The binder covered a mixed surface on its target, a MarR-family DNA-binding transcriptional regulator from Pseudomonadota: helices and connecting loops where nonpolar side chains lay among threonines and charged residues. All structures and binding effects described here were computed, not measured.

Target sequence: MTDAPTLPLDSQLCFSIYSASIAIHRVYKPMLDDLGVTYTQYIVLSTLWERDGLTISAIADRLALEPSTITPAVKRLESAGFVTRQRSTTDERQVQVYLSPKGAELHAKTGCLTETLLRRSGFTVPEMIDLNRKVQLLRDGMTTAEV

Starting minibinder, 94 residues: SSLDAALAGLRREKMAQMEKQRARFERAFARSTVSPRRKARVKLSFVFLFDNTADSLDRALARGRARGELPVAEAQEIYDEFVEVVDALIRRLQ

The predicted pose of the binder on its target:
Amino acid sequence: MTDAPTLPLDSQLCFSIYSASIAIHRVYKPMLDDLGVTYTQYIVLSTLWERDGLTISAIADRLALEPSTITPAVKRLESAGFVTRQRSTTDERQVQVYLSPKGAELHAKTGCLTETLLRRSGFTVPEMIDLNRKVQLLRDGMTTAEV
Amino acid sequence: SSLDAALAGLRREKMAQMEKQRARFERAFARSTVSPRRKARVKLSFVFLFDNTADSLDRALARGRARGELPVAEAQEIYDEFVEVVDALIRRLQ
């Protein structure tokens, strides 16, 4: 620990995850372009496909992102016809986001992303599920305060 | 063509402006003493914001190319919105 040099590059998890993320986004971008959304817009829609009518703050919390980052993505999704914004009937200070028919129908067209990831990676479905679980555990460990 | 050159120039200009804002954000991030959880959330938010803005700019340029127009006003609006969010994120670091 105290005397060990840094690992060789191929053994450095930090670099491997960083470069894998870039490679995945490069593959996803043309498919997302064909669907008419950015990656940020896609993950916002993903929260709404799980549960419609979420507030901006609820979307932000689900994604672990700041509400100020979500607002422009929602505005552009609305301009493109994928969602509508509506003032909450229970708290008029909050804005609820609803899928339009176009936004709801897009969900069925996103299967190509998962299929491509599996095909290009060569992983089986169980291997991908296990990898995702471990990556999420790593992320959570890095974002939790040390005790 | 002269439109293609102008579109490329507009893209370079806006990307350079966005990179200056990234540098501004990174300085605020490095100096921030807020909790590690908040720092992580704000940093991830900036990454998503930057990528989404770059994509929005590229879409505006594609529309301009299709219409034979240089989308100066639309590109500026995209950049101004980006700056407003960067300001908000920096405030979360204070």

The binder's second helix lay across target Tyr39, Thr40 and Ile43 and the loop bearing Leu65 and Glu66, while its third helix reached target Pro72, Lys75 and Arg76. Each trial edited the best binder so far, called the reference, and was compared with it.

## Trial 1: Ser45 and Glu81

With glutamate in place of Ser45 and leucine in place of Glu81, binding was predicted to be severely compromised. Binder Ser45 had hydrogen-bonded to the backbone of target Glu66, and binder Glu81 had paired with target Lys75 and Arg76. The variant could not be placed reliably. Repulsion at the first site or lost charge pairing at the second could have been responsible.

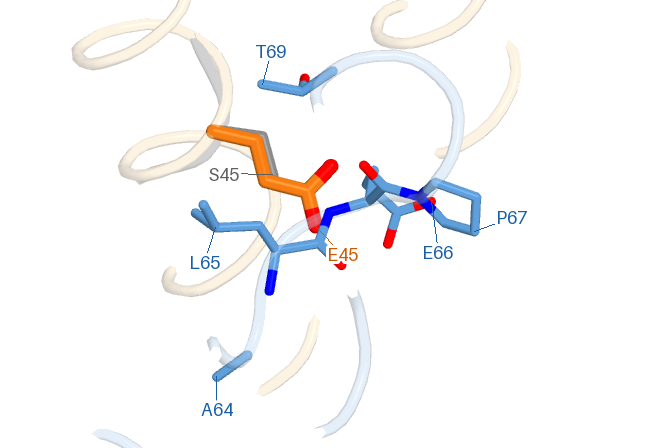
Glutamate in place of Ser45, overlaid on the earlier pose near target Glu66 and Thr69, with the old side chain gray, the new one orange and target residues blue. Each close-up shows one of several predicted models, with close polar atoms joined by dashes; only those that persist from model to model count as bonds in the text.

## Trial 2: Leu49 and Leu89

The variant with asparagine in place of Leu49 and threonine in place of Leu89 lost predicted affinity. Either side chain at position 49 only grazed target Thr69. On the third helix, Leu89 had rested against target Glu66, whereas the shorter threonine merely brushed target Ser68, so lost packing may have contributed.

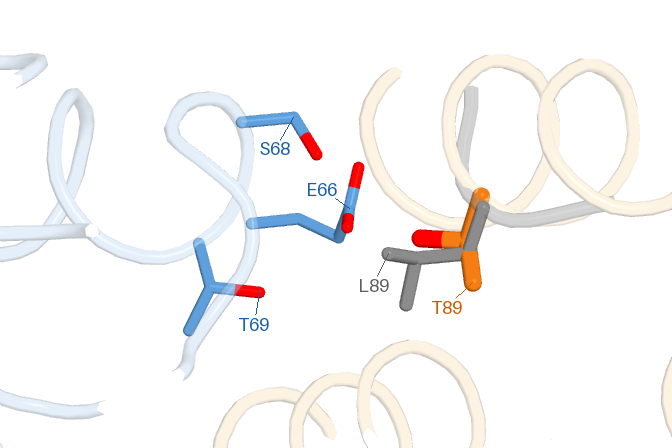
Threonine in place of Leu89, near target Glu66, Ser68 and Thr69.

## Trial 3: Leu44 and Arg59

Lysine in place of Leu44 and leucine in place of Arg59 together improved modelled binding, and this variant became the reference. Binder Lys44 still lay against target Leu65 and added a hydrogen bond to the backbone of target Leu63. Farther along the second helix, Leu59 exchanged arginine's salt bridge and hydrogen bond for packing against target Asp33, Gly36 and Val37. Either edit could have supplied the gain.

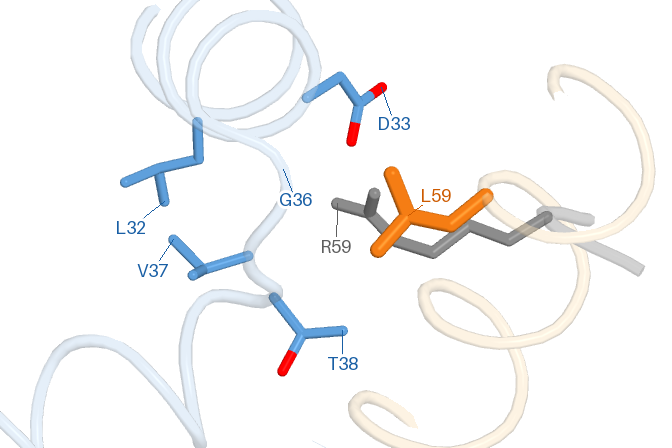
Leucine in place of Arg59, near target Asp33, Gly36 and Val37.

## Trial 4: Phe48 and Ile78

Carrying leucine in place of Phe48 and lysine in place of Ile78, the binder was expected to associate far less readily than the reference. The phenylalanine ring had spanned target Tyr39, Ile43 and Leu65, and leucine no longer reached Ile43. Binder Lys78 also brought a positive charge close to target Arg76. Both poorer packing and repulsion were plausible causes.

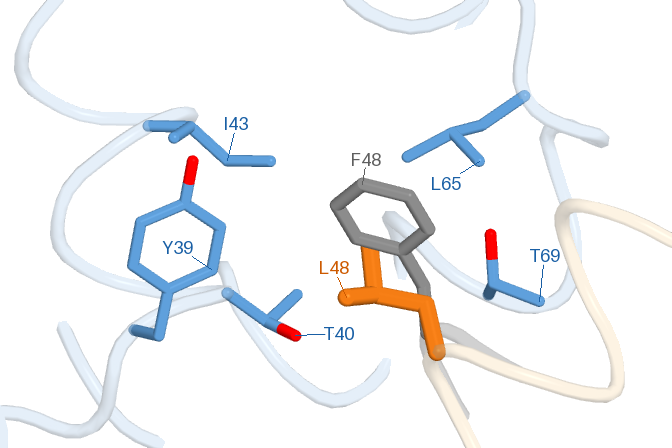
Leucine in place of Phe48, near target Tyr39, Ile43 and Leu65.

## Trial 5: Glu81

With aspartate in place of Glu81, binding was predicted to improve, and the edit was carried forward. In the reference, this third-helix glutamate had formed a salt bridge only with target Arg76. Aspartate paired with both target Lys75 and Arg76 and also leaned on Lys75. Being one methylene shorter apparently positioned the same charge better.

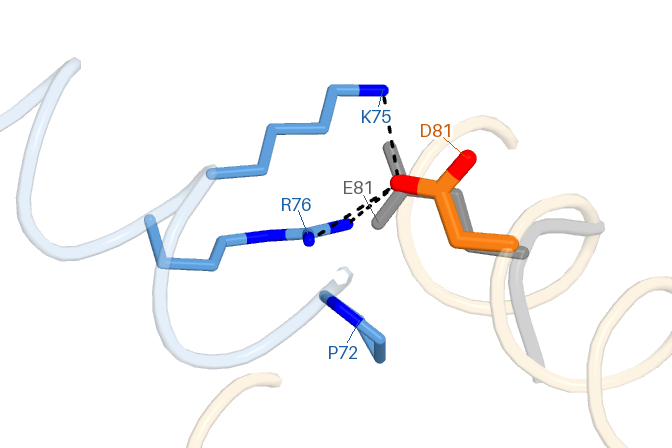
Aspartate in place of Glu81, near target Pro72, Lys75 and Arg76.

## Trial 6: Leu59 and Leu89

The variant with methionine in place of Leu59 and arginine in place of Leu89 suffered a large loss of computed affinity. Methionine no longer touched target Asp33. Arginine traded packing against target Glu66 for hydrogen bonds to target Ser68 and Thr69, while binder Arg41 lost contacts with target Asp61, Leu65 and Glu66. The new bonds may have come at the cost of the fit around that loop.

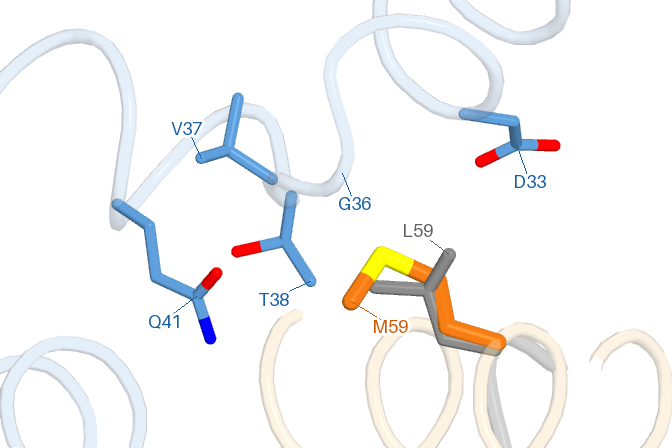
Methionine in place of Leu59, near target Asp33, Gly36 and Val37.

## Trial 7: Gly64

Alanine in place of Gly64 did essentially nothing to predicted binding, and the reference stood. Alanine generally suits a helix better than glycine, but neither made lasting contact with the target from this second-helix position.

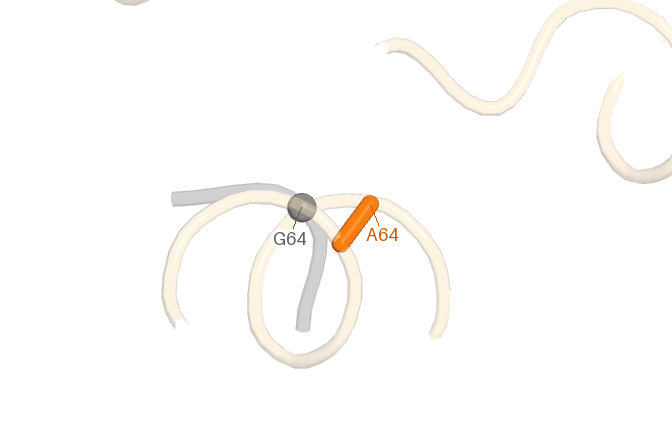
Alanine in place of Gly64, with no target residue near enough to draw.

## Trial 8: Leu59

With methionine in place of Leu59 as its only edit, the binder was predicted to associate less readily than the reference. The side chain left target Asp33, Gly36 and Val37 for Thr38, and binder Phe48 lost its hold on target Tyr39 and Ile43. Branched leucine perhaps seated the helix better in this setting. The milder loss than in trial 6 suggested that Arg89 had done additional harm there.

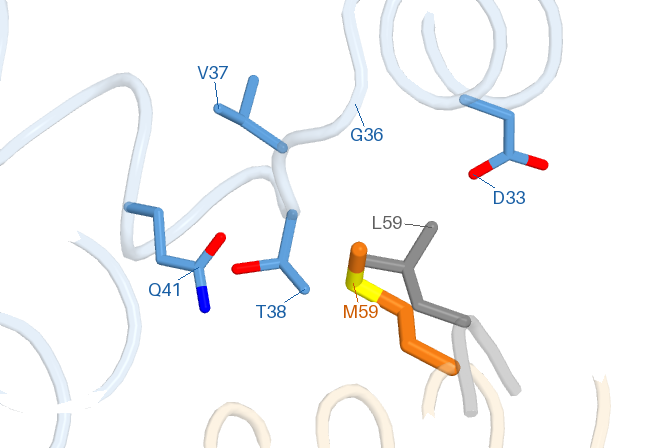
Methionine in place of Leu59, near target Asp33, Gly36, Val37 and Thr38.

## Trial 9: Asp81

Putting leucine in place of Asp81 was expected to compromise binding severely. Leucine could not replace the salt bridges to target Lys75 and Arg76, and no dependable bound arrangement emerged. This single edit pointed to a need for negative charge here, and suggested that the same leucine could have sufficed for the loss in trial 1.

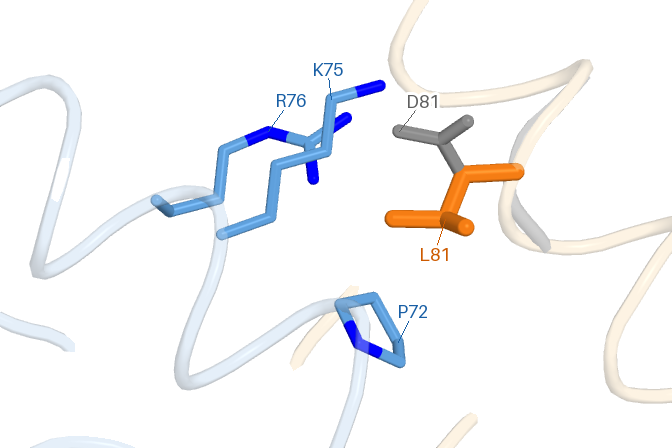
Leucine in place of Asp81, overlaid on the earlier pose near target Pro72, Lys75 and Arg76.

## Trial 10: Val42 and Glu77

The variant with histidine in place of Val42 and tyrosine in place of Glu77 fell sharply in predicted affinity. Histidine lay against target Glu66, as valine had. Tyrosine gave up a salt bridge to target Lys75 and scarcely reached target Arg76, while binder Phe48 parted from target Tyr39. Removing an acid from beside the basic patch may have mattered, but histidine's bulk could not be excluded.

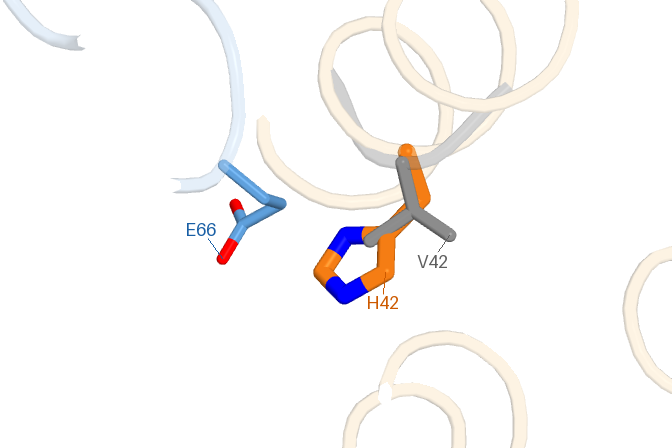
Histidine in place of Val42, near target Glu66.

## Trial 11: Phe48 and Val85

The effect of tyrosine in place of Phe48 and alanine in place of Val85 was to improve modelled binding, and both edits entered the reference. Tyrosine preserved the ring's contacts with target Tyr39, Ile43 and Leu65, while alanine largely withdrew from target Ser68 and Pro72. Binder Ser45 and Leu49 gained contacts with target Thr69, and binder Asn52 with target Gln41, although salt bridges to target Lys29 and from binder Glu77 to target Lys75 disappeared. The smaller residue may have let the helices settle differently, but the edits were not tested separately.

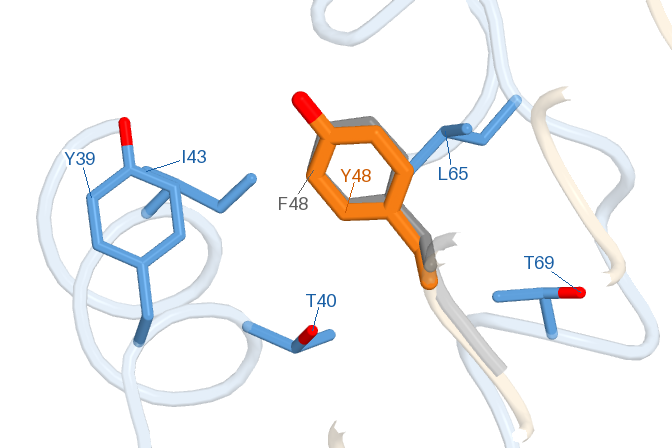
Tyrosine in place of Phe48, near target Tyr39, Thr40, Ile43 and Leu65.

## Trial 12: Asn52 and Tyr79

Given aspartate in place of Asn52 and phenylalanine in place of Tyr79, the binder was computed to associate about as readily as the reference, which was retained. Aspartate, similar in shape to asparagine, kept the hydrogen bonds to target Thr38 and Gln41. Neither ring at position 79 engaged the target consistently.

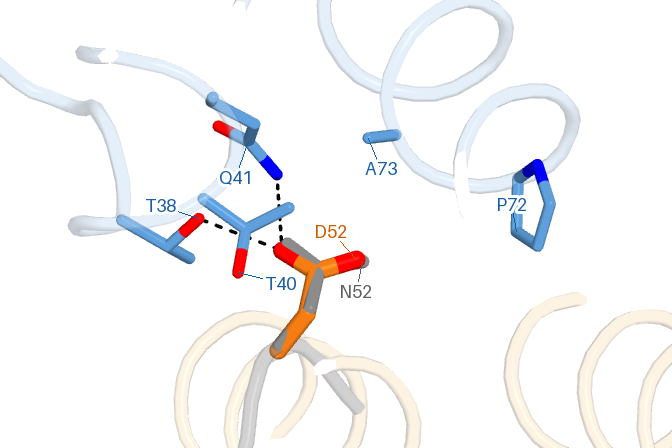
Aspartate in place of Asn52, near target Thr38, Thr40 and Gln41.

## Trial 13: Lys44 and Asn52

With leucine in place of Lys44 and aspartate in place of Asn52, predicted binding was essentially untouched, and neither edit was kept. Aspartate behaved as before. Leucine lost the hydrogen bond to target Leu63 but still packed against target Leu65. That bond therefore seemed dispensable, an indirect hint that Leu59 had mattered more in trial 3.

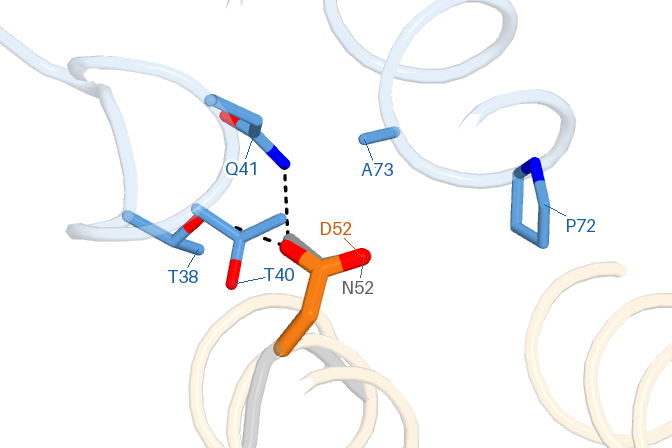
Aspartate in place of Asn52, near target Thr38, Gln41 and Ala73.

## Trial 14: Ser45 and Asn52

The variant with threonine in place of both Ser45 and Asn52 lost a great deal of modelled affinity. Position 45 no longer hydrogen-bonded to target Glu66 or Thr69, nor position 52 to target Thr38 or Gln41. The binder shifted, and its Arg41 let go of target Asp61. Threonine branches close to the backbone, and may have been too bulky at the first site, too short at the second, or both.

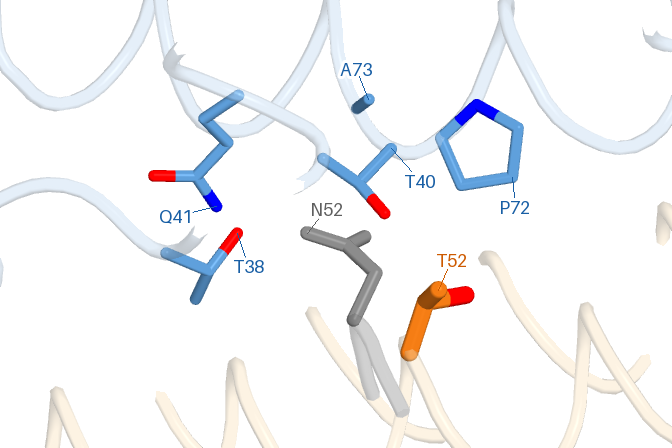
Threonine in place of Asn52, near target Thr38, Thr40 and Gln41.

## Trial 15: Arg92

Asparagine in place of Arg92 made little difference to computed binding and was not adopted. A hydrogen bond to target Glu66 replaced arginine's packing and salt bridge there. Near the end of the third helix, a neutral polar contact apparently served as well as a charged one.

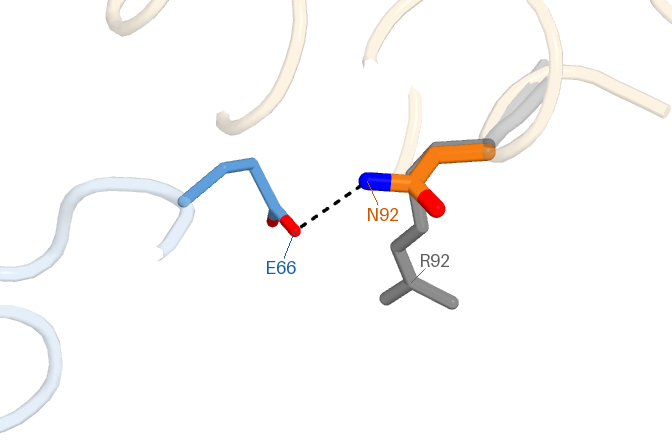
Asparagine in place of Arg92, near target Glu66.

## Trial 16: Ser45

Bearing lysine in place of Ser45, the binder was predicted to associate far less readily than the reference. No trustworthy placement was obtained, although lysine's charge might have complemented target Glu66. Serine had sat directly against the target backbone, where a long side chain probably had no room.

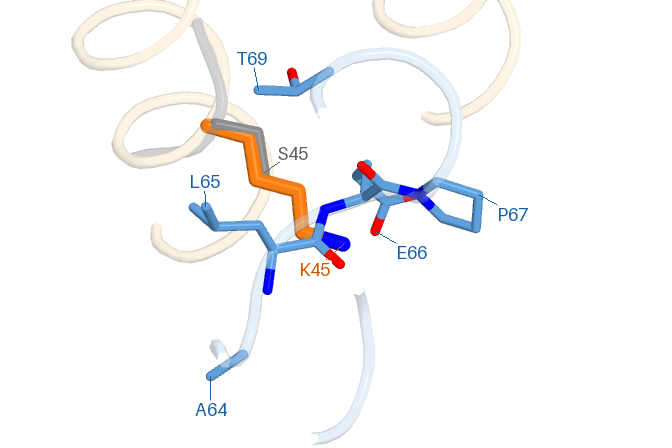
Lysine in place of Ser45, overlaid on the earlier pose near target Leu65, Glu66 and Thr69.

## Trial 17: Ser56 and Leu59

With glutamate in place of Ser56 and methionine in place of Leu59, binding was expected to stay about the same, and the reference stood. Glutamate kept a hydrogen bond to target Gln41 and added a salt bridge to target Arg76. Methionine preserved the packing against target Gly36 and Val37, while binder Asn52 lost its bond to target Gln41. Gains and losses may have cancelled, or methionine may have been better tolerated here than in trial 8.

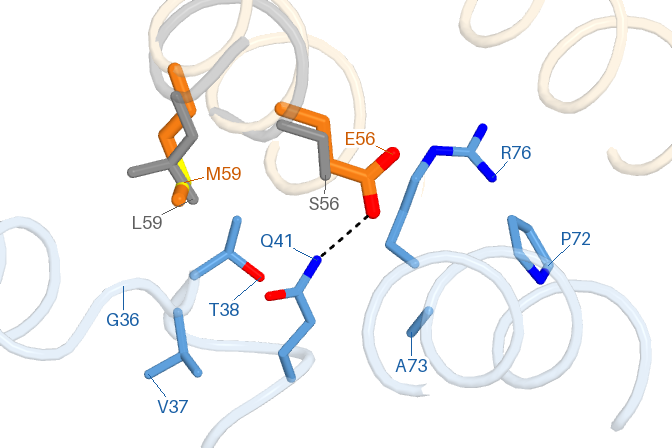
Glutamate in place of Ser56 and methionine in place of Leu59, near target Gly36, Val37, Gln41 and Arg76.

## The resulting design

The best design came from trial 11. It differed from the start by Lys44, Tyr48, Leu59, Asp81 and Ala85, and was predicted to bind far better.

Final sequence: SSLDAALAGLRREKMAQMEKQRARFERAFARSTVSPRRKARVKKSFVYLFDNTADSLDLALARGRARGELPVAEAQEIYDDFVEAVDALIRRLQ

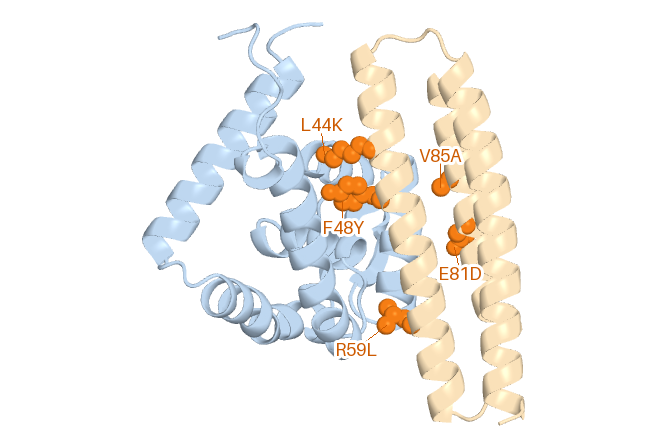
The whole final complex, with the target pale blue, the binder pale orange and side chains that differ from the start as orange spheres.

On the binder's second helix, the predictions favored a small serine at 45 against the target's Glu66 loop, with binder Arg41 holding the same region, and an aromatic ring at 48 over target Tyr39, Ile43 and Leu65. They also favored asparagine or aspartate at 52 to reach target Thr38 and Gln41, and leucine at 59 beside target Gly36 and Val37. On the third helix, they favored an acid at 81, preferably aspartate, facing target Lys75 and Arg76. Paired edits gave less direct support for keeping binder Glu77 and Leu89, and for combining Ala85 with Tyr48.

Binder positions 44, 64, 79 and 92 appeared tolerant of the edits tried. The predictions argued most clearly against a long side chain at 45 or a nonpolar one at 81, and more tentatively against losing the ring at 48, using threonine at 45 and 52, or bringing positive charge close to target Arg76.